# Side-chain swaps in a minibinder against an Enterobacterales helix-turn-helix domain protein

The target was a helix-turn-helix domain protein from Enterobacterales.

Target sequence: MEIINKYNLGTMNERDEVFFLALGVRIAEARKSKGLTQRKLAEMLGIAQQTLAHYEVARLKLSASFLPELSRILDCTIDELLGMEEKKESSLQYK

Starting binder sequence: SMTMLEQVLKLVSQLYSIIRELQHESPDVIIAALKEFAKQFDEKARNKMDEVLADFKNGKITLAQVRSAFVSIIAEYPQEKDDQQ

Modelled complex:
Amino acid sequence: MEIINKYNLGTMNERDEVFFLALGVRIAEARKSKGLTQRKLAEMLGIAQQTLAHYEVARLKLSASFLPELSRILDCTIDELLGMEEKKESSLQYK
Amino acid sequence: SMTMLEQVLKLVSQLYSIIRELQHESPDVIIAALKEFAKQFDEKARNKMDEVLADFKNGKITLAQVRSAFVSIIAEYPQEKDDQQ
Repeated sequence: MEIINKYNLGTMNERDEVFFLALGVRIAEARKSKGLTQRKLAEMLGIAQQTLAHYEVARLKLSASFLPELSRILDCTIDELLGMEEKKESSLQYK
Repeated sequence: SMTMLEQVLKLVSQLYSIIRELQHESPDVIIAALKEFAKQFDEKARNKMDEVLADFKNGKITLAQVRSAFVSIIAEYPQEKDDQQ
């Protein structure tokens, strides 16, 4: 039980791990640029500080339901958080 | 910054390569390679990595769990280095 709890959240496949790692790093950078501690951002999201810390280092997969609040709080678009600024999904806005 | 994320991803890629090449070797061979990898980090990160490797040596965790723990340590420590102001 202790060993499972200590490391149970780190069994992502490599593709997911890279995705959530990049997301977590971007959240941490945006949070710091706004002058927010992990504790304060976690409070604003209604989660434990340790849960946010785990998201920022990819020990947990961030629920997509947090993205709208993160976008608003951190003053970033969801595309910026996901690293998709140069890859717009809508080709209709390509021009 | 994009530099911090690129640095983190580069280190994770190096870790993945080590594990992929050595996954069929004995734990002692894997541990030695990962201790060498850990030398590029500061003392705080190396201590956390050493704790992970001790658990692996004692059979408490799998190699997949070592990978995940190292990834988290890698992600945490570039952020601390970047806080010089």

Every structure and change in binding described here was predicted by a computational model, and none was measured.

## Trial 1: L9→K

Carrying L9→K, the binder was predicted to bind worse than the running best, which was still the starting design. L9, in the binder's first helix, had only grazed the target's V18 and L21. The lysine placed a positive charge near the target's R26, also positive. Repulsion at the edge of a hydrophobic patch probably explained the loss, and L9 stayed.

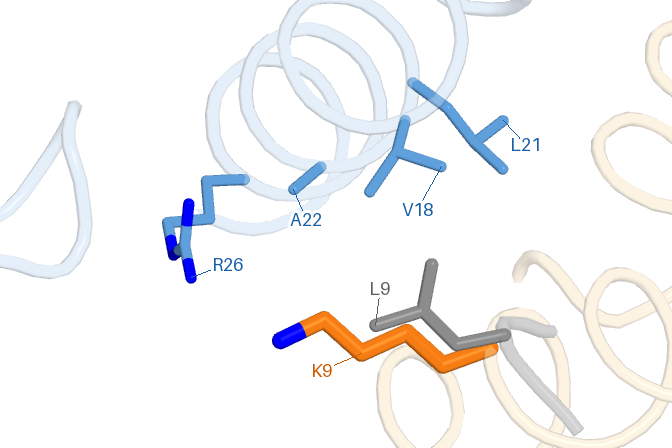
L9→K near the target's V18, L21, A22 and R26, with the old side chain in gray, the new one in orange and target residues in blue. The close-ups each come from a single predicted structure, whose polar contacts are dashed; the text counts only contacts that most of the models share.

## Trial 2: Y16→S and R67→H

Together, Y16→S and R67→H severely impaired predicted binding. Y16, in the binder's first helix, had rested against the target's E14 and V18 and hydrogen-bonded to E17. R67, in the fourth helix, had formed a salt bridge with that same E17 and a hydrogen bond to the backbone of the target's M12.

The variant could not be placed reliably on the target. Serine is much smaller than tyrosine, and histidine is shorter than arginine and usually uncharged, so either swap could have done the damage. Both were discarded.

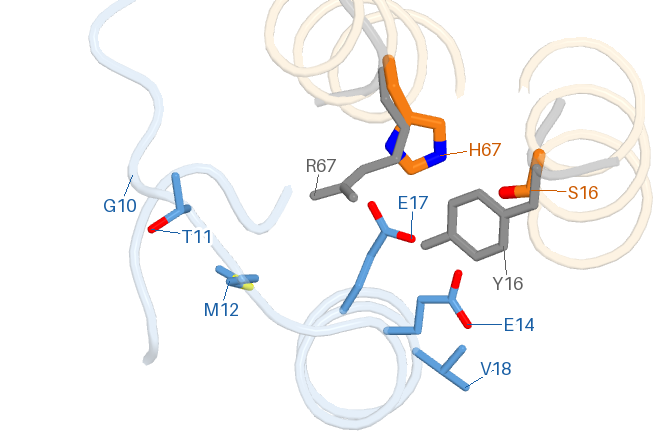
Y16→S and R67→H beside the target's M12, E14, E17 and V18.

## Trial 3: Y16→L

According to the prediction, the Y16→L variant bound the target far worse than the running best. No trustworthy binding arrangement emerged. Leucine is hydrophobic, but it lacks both the broad ring that had lain against the target's E14 and V18 and the hydroxyl available to E17. Hydrophobicity alone seemed insufficient here, and the tyrosine was retained.

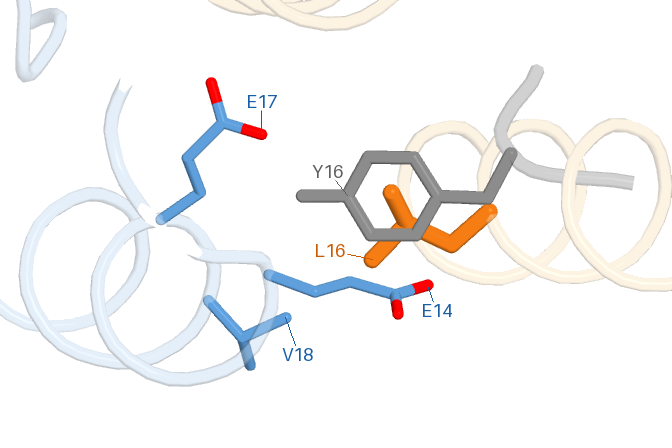
Y16→L with the target's E14, E17 and V18.

## Trial 4: A75→N

With A75→N, the binder was expected to bind far worse than the running best. A75, in the fourth helix, had set its methyl group against the target's V57. The variant's position on the target was too uncertain to read new contacts from, but a larger, polar amide plausibly fitted poorly against that nonpolar surface. The swap was dropped.

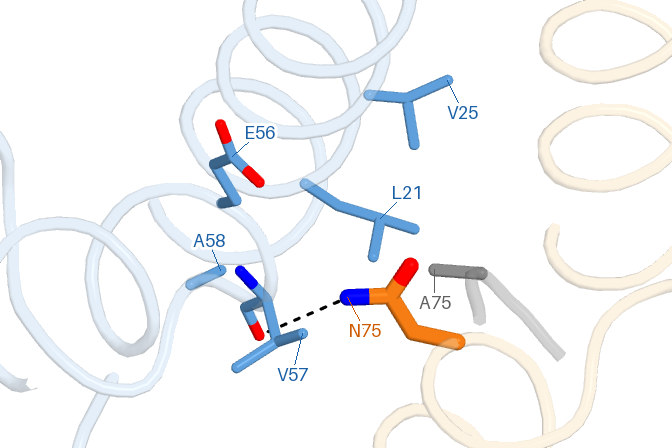
A75→N among the target's L21, V25, E56, V57 and A58.

## Trial 5: Y16→N and E76→F

The pairing of Y16→N and E76→F sharply weakened modelled binding. In the binder's fourth helix, F76 leaned on the target's V57 as the glutamate had. N16, however, kept no lasting hold where tyrosine had reached the target's E14, E17 and V18.

Elsewhere, the binder's R67 and S72 lost their hydrogen bonds to the backbone of the target's M12 and V57, respectively. The missing tyrosine was a natural suspect, although this trial could not separate the swaps. Neither was kept.

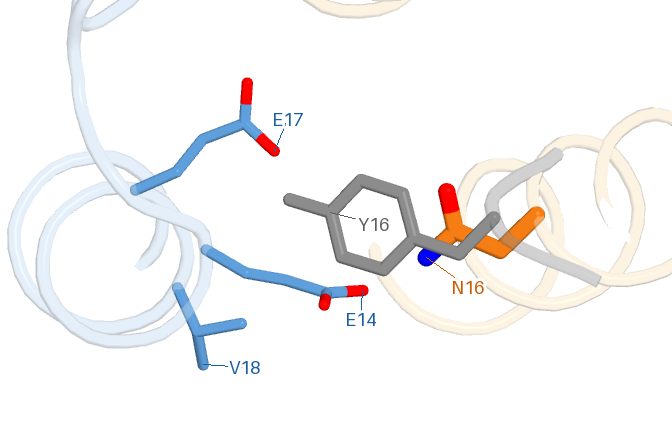
Y16→N opposite the target's E14, E17 and V18.

## Trial 6: L5→W

The prediction had the L5→W variant binding worse than the running best. Leucine, near the start of the first helix, had nestled against the target's A22 and V25. Tryptophan kept those partners and spread to V18, L21 and R26 along the same target helix.

The contacts did not explain the decline, though the bulky ring may have fitted less comfortably. Touching more of the target was no guarantee of improvement, and L5 remained.

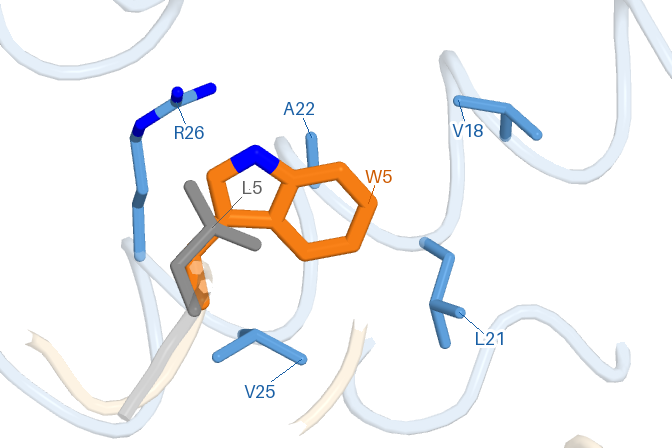
L5→W along the target's V18, L21, A22, V25 and R26.

## Trial 7: Q65→F

Carrying Q65→F, the binder had weaker predicted binding than the running best. Q65, in the fourth helix, had just brushed the target's T11, whereas phenylalanine settled against the target's Y7.

Hydrogen bonds shifted too. The backbone of the binder's L5 gained one to the target's E29, while the binder's S72 traded its bond to the backbone of the target's V57 for one to R59. The ring may have nudged the binder into a less favorable seat. The swap was set aside.

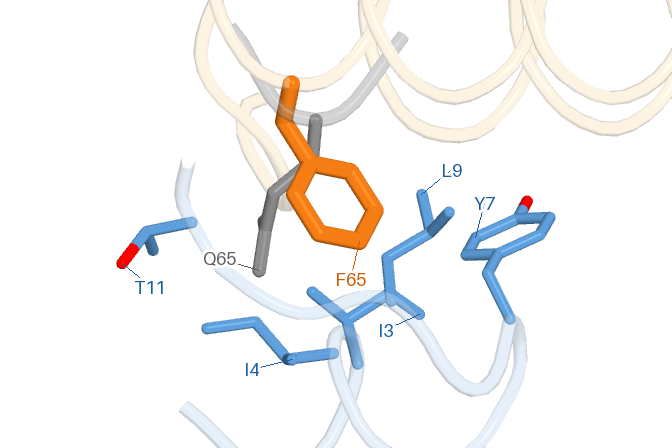
Q65→F near the target's I3, I4, Y7 and T11.

## Trial 8: V8→Y

V8→Y impaired binding to the target in the model. The valine, in the first helix, had sat against the target's L21, but tyrosine met V25 instead. Meanwhile, V71 in the binder's fourth helix lost touch with the target's E17 and L21. This suggested that the large ring disturbed the way the two binder helices closed around the target's L21, so V8 was kept.

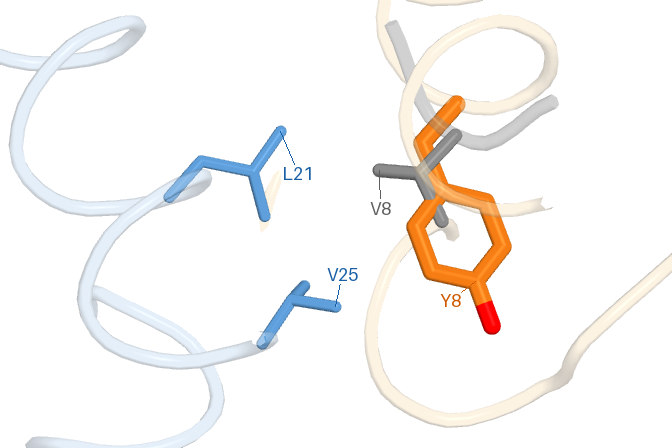
V8→Y beside the target's L21 and V25.

## Trial 9: I73→L

According to the prediction, the I73→L variant bound the target better than the running best. Neither side chain at this fourth-helix position made sustained contact with the target, so the contacts offered no explanation. Leucine generally suits a helix better than isoleucine, which branches close to the backbone, and it may have steadied the binder's own fold. This variant became the running best.

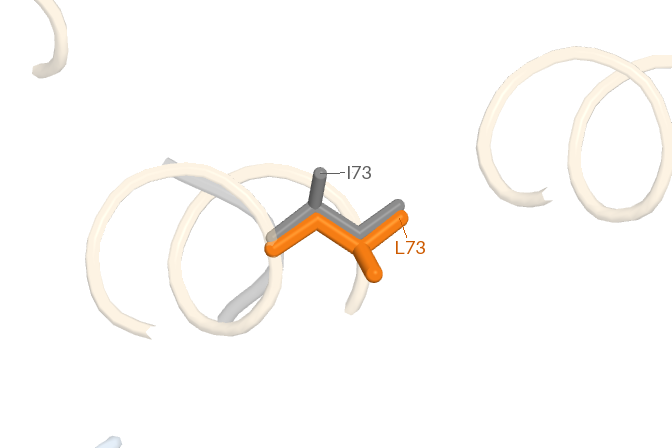
I73→L, with no target residue close enough to be drawn.

## Trial 10: R67→V

Bearing R67→V, the binder was predicted to bind far worse than the running best. The arginine had lain against the target's E14, paired with the negative charge of E17 and hydrogen-bonded to the backbone of M12. With valine, the model found no dependable placement for the binder.

A short, nonpolar side chain can supply neither the charge nor the hydrogen bond, which likely explained the large drop. R67 stayed.

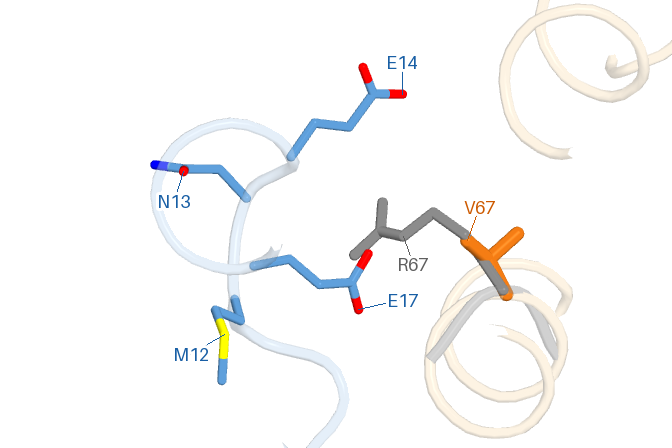
R67→V, with the variant laid onto the earlier design's pose, beside the target's M12, N13, E14 and E17.

## Trial 11: K60→I

K60→I left predicted binding about where it was. The lysine, in the loop before the binder's fourth helix, had no regular partner on the target, while isoleucine reached the target's I3. That added hydrophobic contact was apparently too peripheral to matter, and the swap was not carried forward.

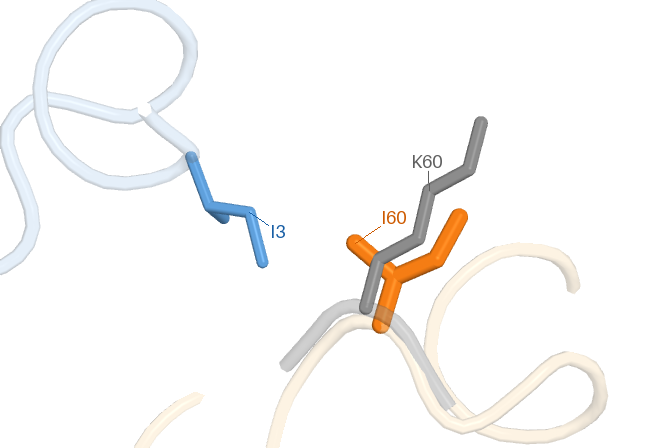
K60→I next to the target's I3.

## Trial 12: A69→S and Q79→I

In the prediction, the variant with A69→S and Q79→I bound better than the running best. Both positions lay in the fourth helix. S69 stayed against the target's Y7, as alanine had. Q79 had made no lasting contact, but I79 tucked against the target's A28, K32 and E56, and its backbone hydrogen-bonded to K32. Isoleucine can suit such a site because lysine and glutamate have nonpolar stems beneath their charged tips.

In the first helix, the binder's M4 gained contact with the target's V25, and the backbones of M4 and L5 hydrogen-bonded to the target's E29, although the binder's V12 slipped off the target's L21. The new contacts at I79 were an appealing explanation, but neither swap was tested alone. Both entered the running best.

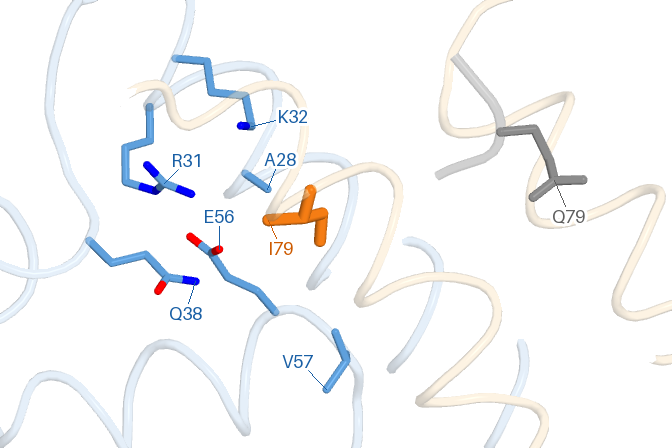
Q79→I, with the old binder laid onto the new pose, near the target's A28, R31, K32 and E56.

## Trial 13: A64→D

Carrying A64→D, the binder was expected to bind much like the running best. Alanine, early in the fourth helix, had rested on the target's T11, which aspartate only skimmed. Farther away, the binder's M4 picked up a contact with the target's K32. The close fit to T11 seemed to matter little, and with no clear gain, A64 remained.

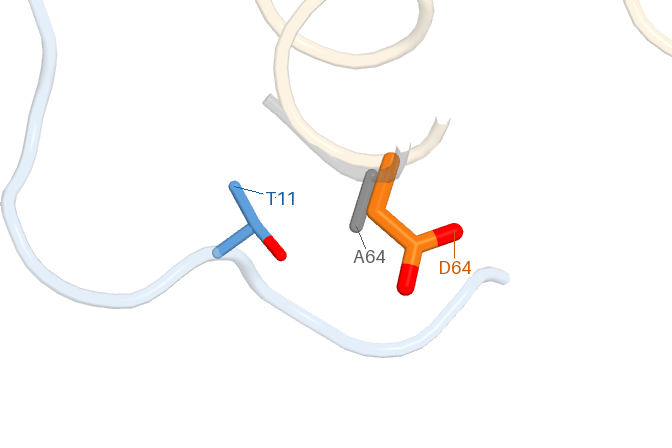
A64→D beside the target's T11.

## Trial 14: Y16→N

On its own, Y16→N greatly impaired predicted binding. Asparagine again failed to replace tyrosine's contacts with the target's E14, E17 and V18. The binder's R67 also lost its contact with the target's E14 and its hydrogen bond to the M12 backbone, and the binder's I79 lost its backbone bond to the target's K32.

This swap was thus enough to cause a large loss without E76→F. Taken with the serine and leucine variants, it suggested that the position needed tyrosine's combination of reach, ring and hydroxyl, perhaps partly to keep the binder's R67 in place. The swap was rejected.

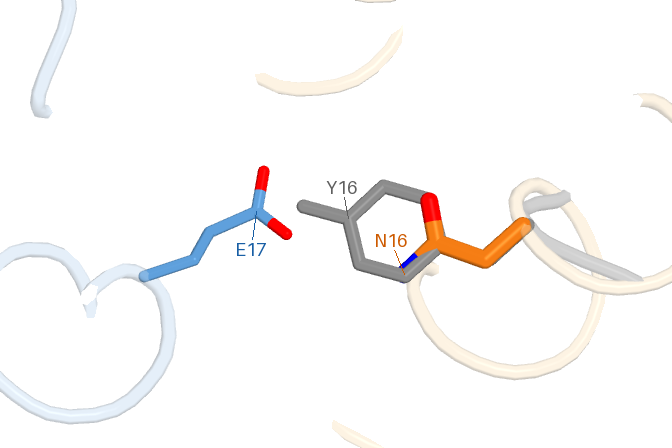
Y16→N, with the old binder laid onto the new pose, opposite the target's E17.

## Trial 15: P78→V

According to the prediction, the P78→V variant bound better than the running best. Neither residue, late in the fourth helix, engaged the target consistently. Proline lacks the backbone hydrogen that helps hold a helix together, so replacing it may have let this stretch settle differently.

The contact changes lay elsewhere. The binder's M4 moved from the target's V25 to A28 and K32, the binder's V8 took up contact with V25, and the binder's D83 lost a salt bridge with the target's R31. The benefit appeared indirect, and the variant became the running best.

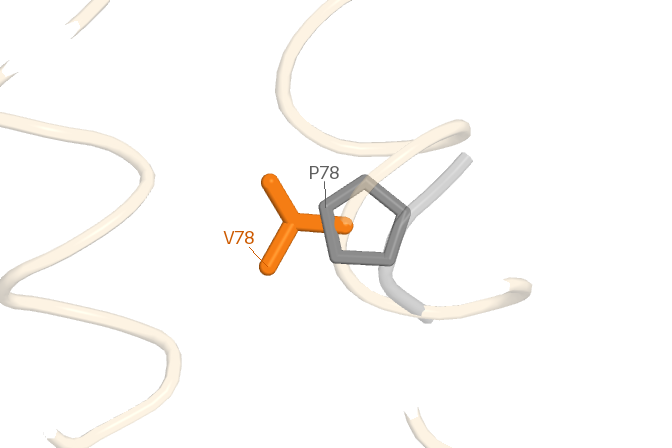
P78→V, with no target residue near enough to be shown.

## Trial 16: I61→L

With I61→L, the binder was modelled as binding about as well as the running best. Isoleucine, in the loop before the fourth helix, had touched the target's Y7, while leucine found no consistent partner. That contact seemed dispensable, perhaps because the binder's D55 and S69 also met this tyrosine. The swap was not adopted.

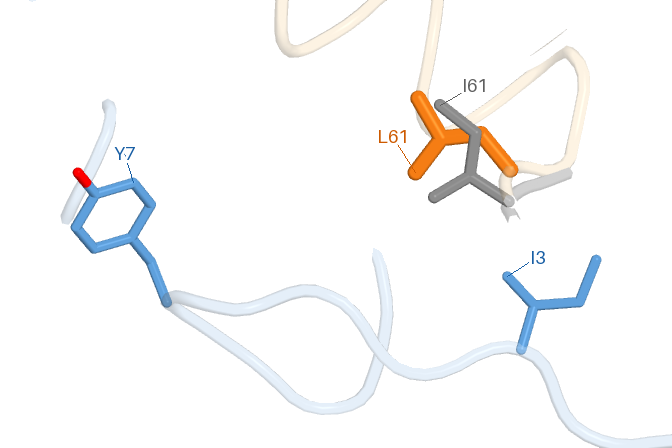
I61→L near the target's I3 and Y7.

## The final design

The best design overall came from trial 15 and carried A69→S, I73→L, P78→V and Q79→I. It was predicted to bind far better than the starting design, with a confidently modelled interface.

Final binder sequence: SMTMLEQVLKLVSQLYSIIRELQHESPDVIIAALKEFAKQFDEKARNKMDEVLADFKNGKITLAQVRSSFVSLIAEYVIEKDDQQ

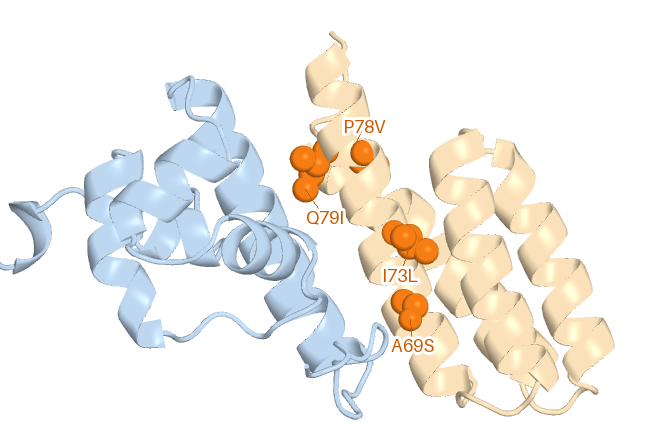
The whole final complex, with the target in pale blue, the binder in pale orange and the side chains that differ from the start as orange spheres.

## What this target wants from a binder

Above all, the predictions favored keeping tyrosine at binder position 16 and arginine at 67. Both gripped the target's acidic E14 and E17, with Y16 also covering V18 and R67 reaching the M12 backbone. Every variant that replaced either suffered a large predicted loss.

Along the target's L21, A22, V25 and V57, the predictions favored nonpolar side chains of modest size, as at the binder's L5, V8 and A75, with V12 and V71 completing the patch. Things to avoid were bulky rings at binder positions 5, 8 and 65, asparagine at 75, and a positive charge at 9, near the target's R26.

Around the target's A28, E29 and K32, the favored design offered hydrophobic M4 and I79, backbone hydrogen bonds, and acidic D82 and D83 to pair with K32. Its E51 and D55 likewise paired with the target's K6, though none of these acidic residues was tested by a swap.

The predictions were indifferent to the swaps tried at binder positions 60, 61 and 64. They favored I79 together with S69, and also L73 and V78, which probably helped by shaping the fourth helix rather than by touching the target.